# Substitutions in a minibinder against a DUF5335 family protein

The target is a DUF5335 family protein from an Ignavibacteria bacterium, or possibly one domain of it.

Target sequence: MTRQVIPENEWIVFFHNFTKANRDKIVTIEVFNDQKEKIDEVTNLPLKEVNISNTDKENSIAQVIAGLTSSVSHFIDKTREIVLEKTDNDNPRTLYINSETGRGAIVHFHSLSE

Starting design, a 94-residue minibinder: SLERSIELFLLTGGRRYHIRLRPGEPVEIEALDAPAPAELPSPDRAVLRRPDATVTARRDGDHLVVDITRADGSRTELTLDSNDPAAQRATLRL

Backbone model:
Amino acid sequence: MTRQVIPENEWIVFFHNFTKANRDKIVTIEVFNDQKEKIDEVTNLPLKEVNISNTDKENSIAQVIAGLTSSVSHFIDKTREIVLEKTDNDNPRTLYINSETGRGAIVHFHSLSE
Amino acid sequence: SLERSIELFLLTGGRRYHIRLRPGEPVEIEALDAPAPAELPSPDRAVLRRPDATVTARRDGDHLVVDITRADGSRTELTLDSNDPAAQRATLRL
């Protein structure tokens, strides 16, 4: 398993490519508040898109969208850090989106081992 | 134009909400665990405010859009499509 911190100047391109490569994969999304307590969880939905609008960290808003025809969007403002963990097979395992304030989202990718 | 009803039972933040959009009728939000009045700024928009979160439901064409904005500023948005059979009576836990 490898861990990769995505440089800020690469966030927009990273999310564009990540969405293209991973759309429709089944995910579970956990959302955390400023005290790092889980406030929402969405399970077993296909990933639709991850994106970020970004001129700098203070104005950035990351968005994670899951679903098909109906969808759920989570917004993380003031994104500070994006981390990708991959399996030994170079598949995504976990995507972390962390804000300045402690808010964040964790996107867990479900294994298709069977 | 909306041709089918959308009905959503939403569990988020430990609270239960019932949200409904029927053809030709105003959008509705009801807090199921503790009564709180919804504000109805228009037939297409209902707002239910609580100390920990504000839930807004609005009609957008054939879609019901539900926004959950929390006291810490975090935001979740649901989009339910009336042409999706699952949206006619949905239960969603966040």

All structures and outcomes here are computed, and none is measured in an experiment. Target residues are always labelled as such, and all others belong to the binder.

The starting design lays its seventh strand alongside a target strand, with backbone hydrogen bonds joining R75, E77 and T79 to target F75, S73 and S71, respectively. R75 also rests against target F75, L78 meets target V72, and T76 hydrogen-bonds to target D40 and H74. At one end, D81 touches target T69, and both D81 and D84 bond to target S70. At the other, R70 lies against target I39 and forms a salt bridge with target D40. Nearby, D72 makes a backbone hydrogen bond to target R103 and sits close to the like charge of target D34.

Each variant is made from and compared with the template, the best design so far.

1. T12N, R70H and R75F are applied to the starting design. T12 grazes target D40, R70 contacts target I39 and D40, and R75 pairs with target F75. For this binder, the combination is predicted to hinder binding. No reliable pose emerges, so new contacts cannot be read. Histidine is shorter than arginine and mostly neutral, so it may forfeit the salt bridge, though the other substitutions could also contribute.

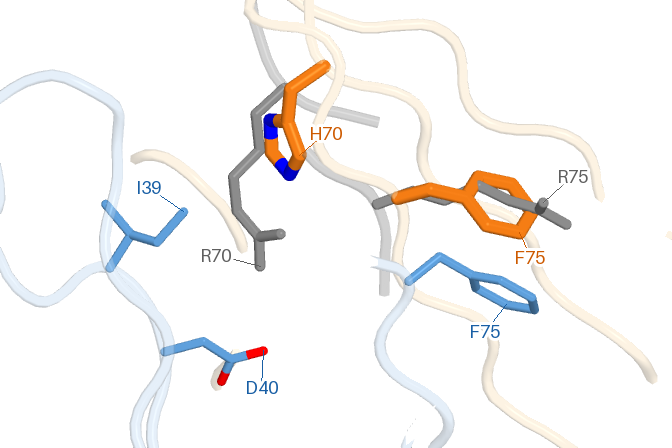
R75F and R70H beside target I39, D40 and F75, with old side chains in gray, new ones in orange and target residues in blue. Here and below, any dashes link polar atoms that lie close in one sampled model; only those that persist from model to model count as bonds in the text.

2. R70N, D72E and E77W change residues that bond to target D40, R103 and S73, respectively. With these substitutions, the modelled association seems to deteriorate, and the binder's placement is uncertain. Removing the positive charge beside target D40 or adding a bulky ring to the paired strand could be responsible.

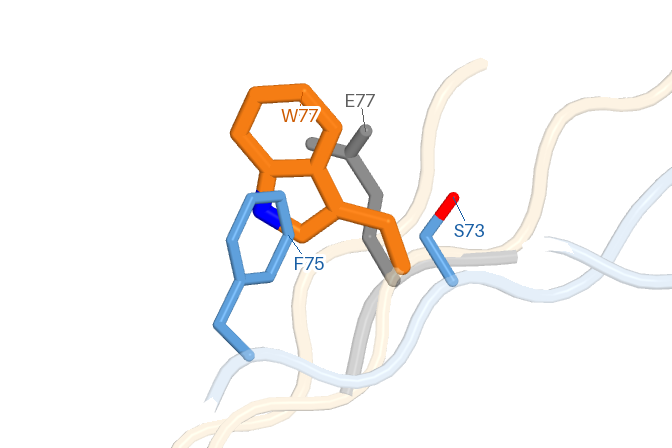
E77W beside target S73 and F75.

3. T79P and D84E alter a residue that pairs with target S71 and another that bonds to target S70. Relative to the template, they are predicted to be highly detrimental to binding. There is no dependable pose. Proline lacks a backbone amide hydrogen and fits poorly in strands, making it a plausible cause, although D84E is not tested separately.

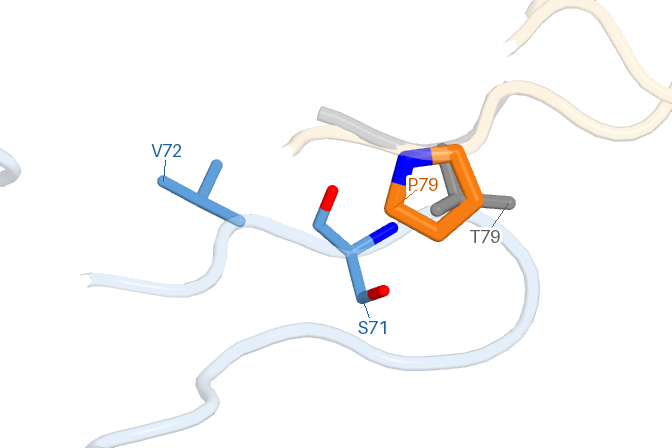
T79P laid onto the earlier design's pose, with target S71 and V72.

4. S74Y and R75M change neighbours on the pairing strand. S74 only brushes target I39 and R103, while R75 lies against target F75. The prediction flags a possible affinity gain, and this variant becomes the template. Y74 nestles against target V31, I39 and D40 and hydrogen-bonds to that aspartate. M75 keeps the backbone pairing and touches target F75 and D77, and E77 now leans on target F75 too. D72 trades its bond to target R103 for contact with target N33 and a backbone bond to target D34, while R70 and T76 lose their bonds to target D40. Tyrosine probably covers a nonpolar patch that serine cannot, but methionine may share the credit.

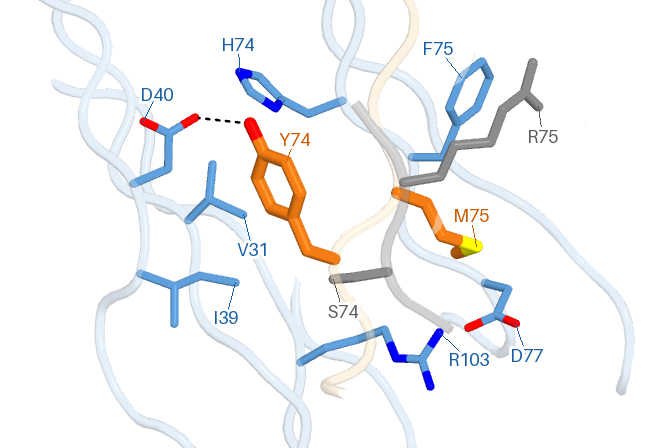
S74Y and R75M among target V31, I39, D40, H74, F75, D77 and R103.

5. G73N, T76V and T79W all fall on the pairing strand. G73 skims target D34 and R103, T76 bonds to target H74, and T79 pairs with target S71. For this binder, the set is predicted to hinder binding severely, and no pose can be trusted. Valine lacks threonine's hydroxyl, asparagine allows less backbone freedom than glycine, and tryptophan adds bulk. Any of these might disturb the strand.

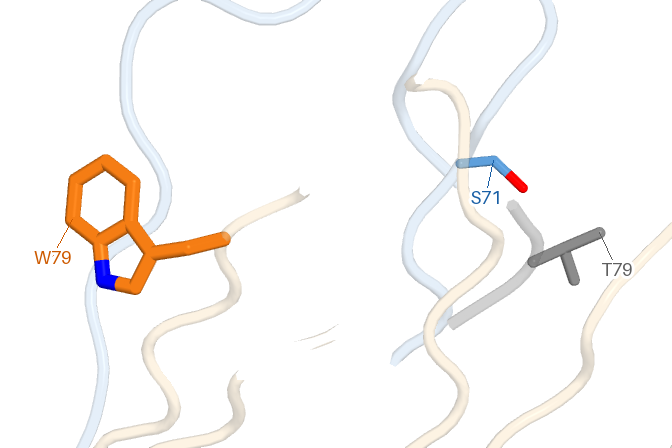
T79W laid onto the earlier design's pose, with target S71.

6. A46V changes a residue with no lasting target contact, and M75R restores arginine where methionine touches target F75 and D77. With this pair, the computed association seems to weaken. V46 stays out of contact, and R75 keeps target F75 but no longer rests on target D77. D72 loses its contacts with target N33 and D34, and T76 its bond to target H74. Methionine may fit this surface better, although an indirect effect of A46V is possible.

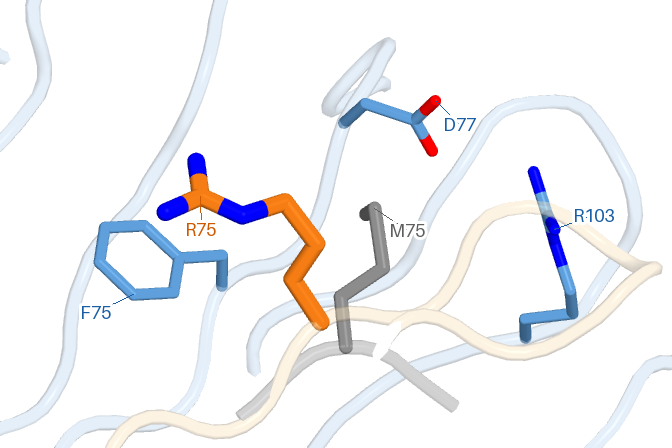
M75R beside target F75, D77 and R103.

7. D84H and A87H modify the loop after the pairing strand, where D84 bonds to target S70 and A87 lightly brushes it. They are expected to be strongly detrimental relative to the template. The binder finds no convincing placement. A small carboxylate may suit the target serine better than a histidine ring, or the added rings may crowd the loop.

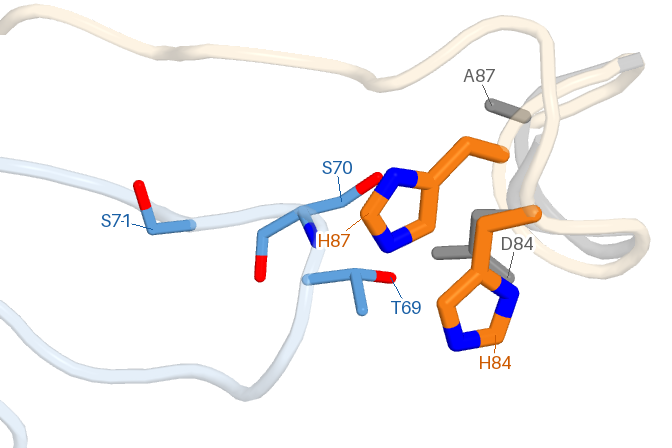
D84H and A87H laid onto the earlier design's pose, with target T69, S70 and S71.

8. R70W replaces a residue that now only grazes target I39, and E77G replaces one that pairs with target S73 and leans on target F75. The prediction flags a possible large affinity loss. W70 makes no stable contact, and G77 keeps only the backbone pairing. D72 swings from target N33 and D34 into a salt bridge and backbone bond with target R103, and Y74 replaces T76 in bonding to target H74. Glycine leaves target F75 less covered and tends to loosen strands, which may explain the loss, though R70W could contribute.

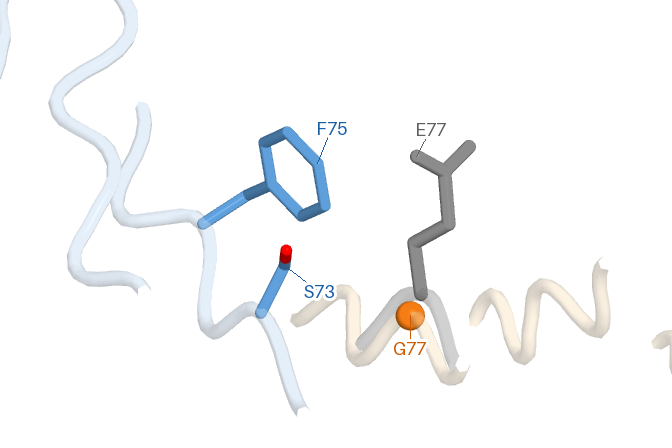
E77G beside target S73 and F75.

9. E77L, D81E and D84H come together. E77 contacts target S73 and F75, D81 contacts target T69 and S70, and D84 bonds to target S70. For this binder, they are predicted to hinder binding greatly, leaving the pose unresolved. Leucine should be compatible with a neighbouring phenylalanine, so suspicion falls more on replacing the short aspartates beside the target loop.

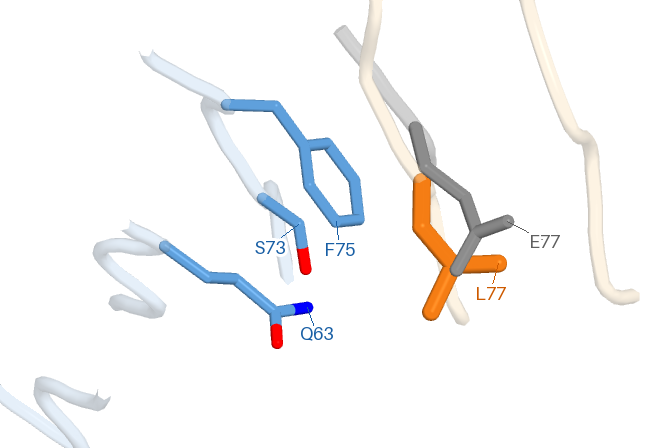
E77L beside target Q63, S73 and F75.

10. R70Y, D72N and L78Y change residues lying by target I39, target N33 and D34, and target V72, respectively. With them, the modelled association seems to deteriorate sharply. No credible pose shows why. Tyrosine may be too large beside target V72, or the charges removed at positions 70 and 72 may matter.

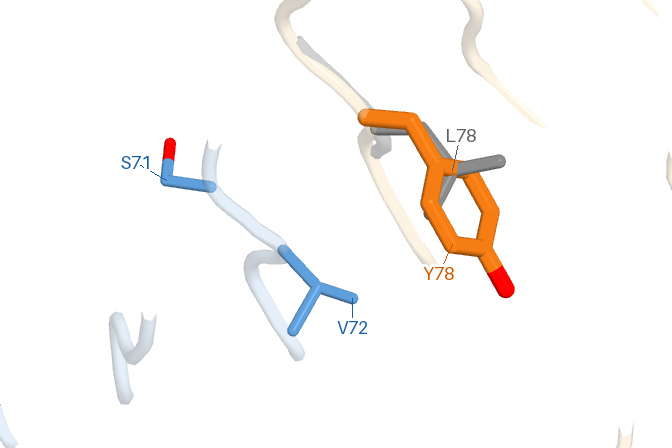
L78Y beside target S71 and V72.

11. D72N and D81G each remove a negative charge. D72 contacts target N33 and D34, and D81 contacts target T69 and S70. Relative to the template, the pair is predicted to be very detrimental, and the binder's position is again unclear. Glycine may slacken the end of the strand. However, D72N also appears in the previous variant, so this seemingly mild substitution remains a suspect.

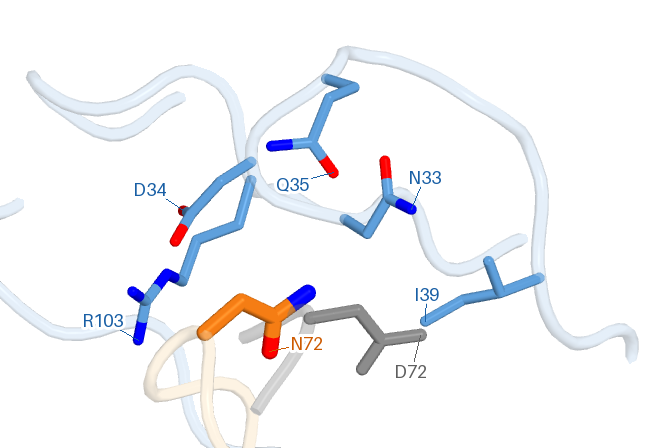
D72N laid onto the earlier design's pose, with target N33, D34, Q35, I39 and R103.

12. L11Q and A46V, at positions without lasting target contact, accompany E77R, where glutamate meets target S73 and F75. The prediction flags a possible large affinity gain, and all three enter the template. R77 keeps glutamate's contacts, and Q11 and V46 stay off the target. R70 gains a hydrogen bond to the backbone of target I39. D72 leaves target N33 and D34 for a salt bridge with target R103, and Y74 takes over from T76 in bonding to target H74. Similar shifts occur in variant 8, so they cannot alone explain the gain. Reversing the charge may suit a surface bearing target D40 and D77, or the other substitutions may act through the fold.

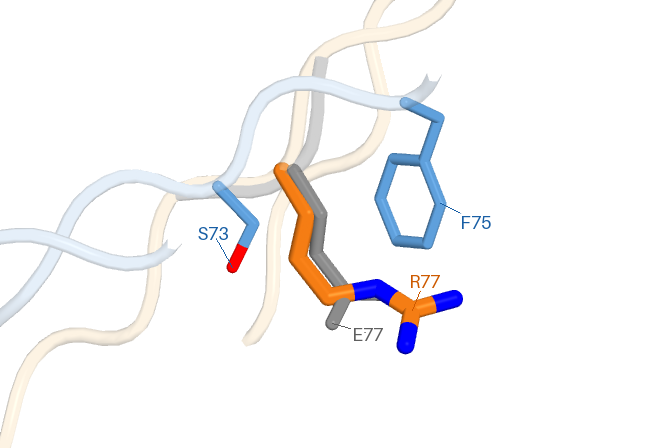
E77R beside target S73 and F75.

13. D60E lies away from the contacts, while Y74E replaces the ring that touches target V31, I39, D40 and R103 and bonds to target D40 and H74. For this binder, the pair is predicted to hinder binding severely, with no reliable pose. The likelier cause is Y74E, which removes aromatic surface and would bring a negative charge near target D40.

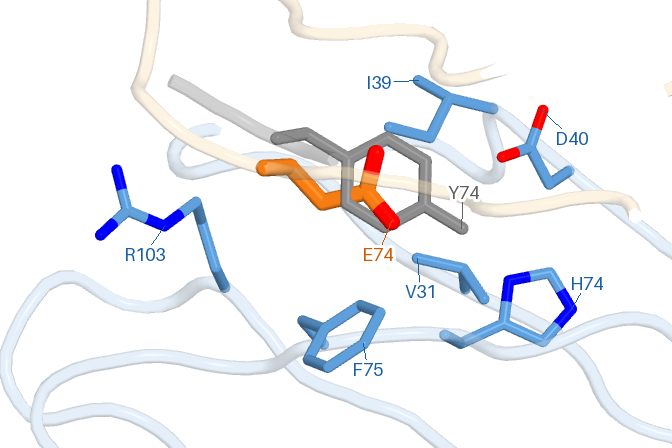
Y74E among target V31, I39, D40, H74, F75 and R103.

14. G73E and T79Q replace a glycine that skims target R103 and a threonine paired with target S71. With these substitutions, the computed association seems to worsen. Both new residues keep those contacts, and R70 and T76 regain bonds to target D40 and H74, respectively. However, D72 loses its salt bridge with target R103, and R77 slips off target F75. Those losses may outweigh the gains, or the strand may prefer the branched threonine.

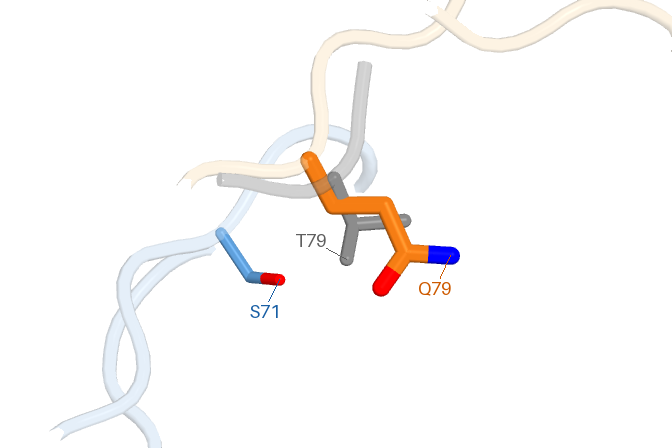
T79Q beside target S71.

15. E3S, Y74E and M75R are combined. E3 has no lasting contact, Y74 covers the patch around target V31 and I39, and M75 rests on target F75. The set is expected to be highly detrimental relative to the template. S3 stays off the target, and E74 still touches target V31 and I39 but loses tyrosine's other contacts. R75 gains a salt bridge with target D77, while D72 loses its own with target R103 and R77 leaves target F75. Together with variant 13, this suggests a need for the tyrosine that a new charge pair does not offset.

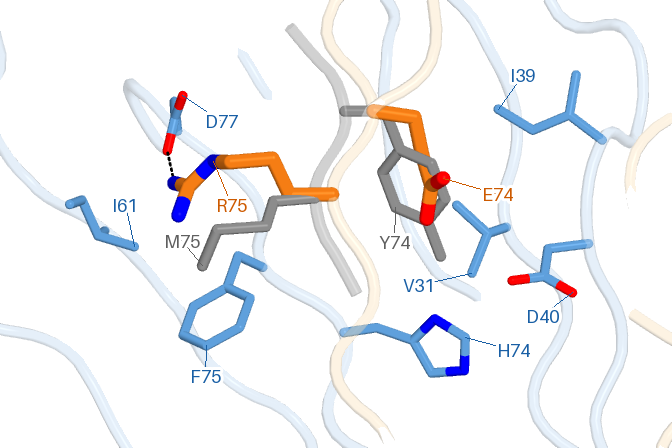
Y74E and M75R among target V31, I39, D40, I61, H74, F75 and D77.

16. F9R changes a residue without stable target contact, and L78Q changes the one against target V72. The prediction flags a possible affinity gain, and both join the template. R9 stays off the target, Q78 still rests on target V72, and D81 replaces D84 in hydrogen-bonding to target T69. These small shifts do not clearly explain the gain. Glutamine may keep the contact while tolerating solvent better, or the added positive charge may help.

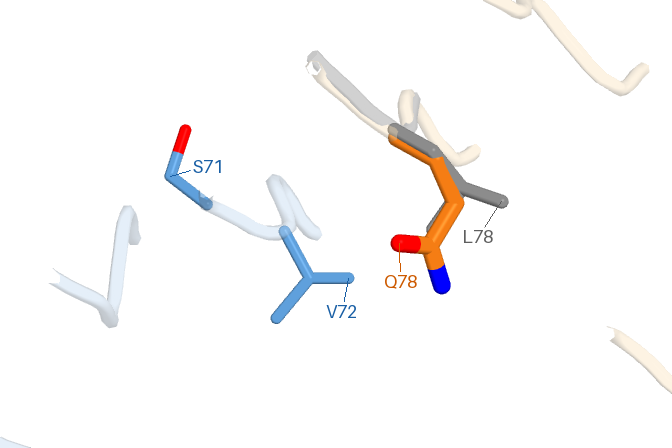
L78Q beside target S71 and V72.

17. H63N and M75A shorten a residue that brushes target T69 and another that lies against target F75. For this binder, the pair is predicted to hinder binding, so the template stands. N63 has no lasting contact, while A75 still pairs with and touches target F75. D72 moves from target R103 to target N33 and D34, and R70 loses its bond to target I39. Methionine's length may help seat this end of the strand, although H63N cannot be excluded.

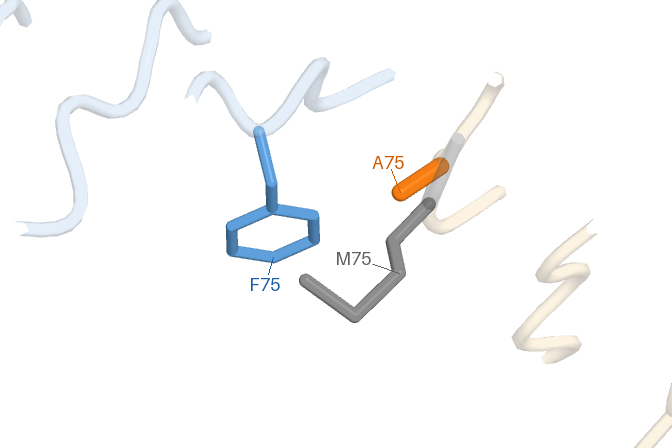
M75A beside target F75.

The best design is variant 16, which carries F9R, L11Q, A46V, S74Y, R75M, E77R and L78Q. It is predicted to bind far better than the starting design, and its interface is modelled with confidence.

Final sequence: SLERSIELRLQTGGRRYHIRLRPGEPVEIEALDAPAPAELPSPDRVVLRRPDATVTARRDGDHLVVDITRADGYMTRQTLDSNDPAAQRATLRL

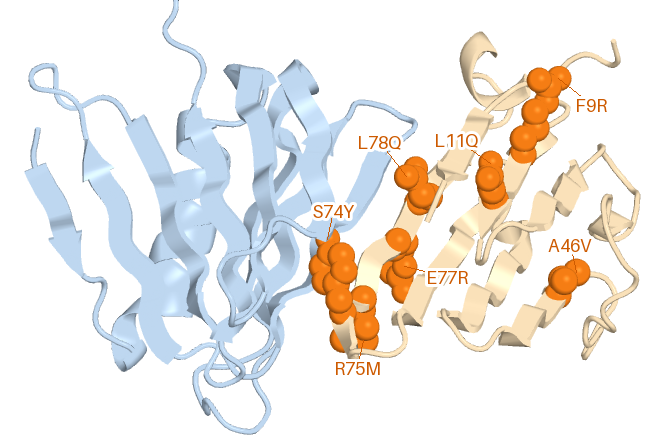
The final complex, with the target in pale blue, the binder in pale orange and side chains that differ from the start as orange spheres.

The predictions favor a binder strand whose positions 75, 77 and 79 pair with target F75, S73 and S71. Side-chain preferences are inferences, because no substitution is tested alone. The best supported is tyrosine at 74, with a ring to cover target V31 and I39 and a hydroxyl suited to target D40 and H74. Long side chains, methionine at 75 and arginine at 77, are favored against target F75, along with glutamine at 78 against target V72 and threonine at 79.

At the flanks, the predictions favor keeping R70 near target I39, D72 near target R103, and the short carboxylates of D81 and D84 by target T69 and S70. They disfavor variants that put proline or a new glycine in the pairing strand, an acid at 74 or a bulky ring at 70, 78 or 79, as well as those that replace the flanking aspartates.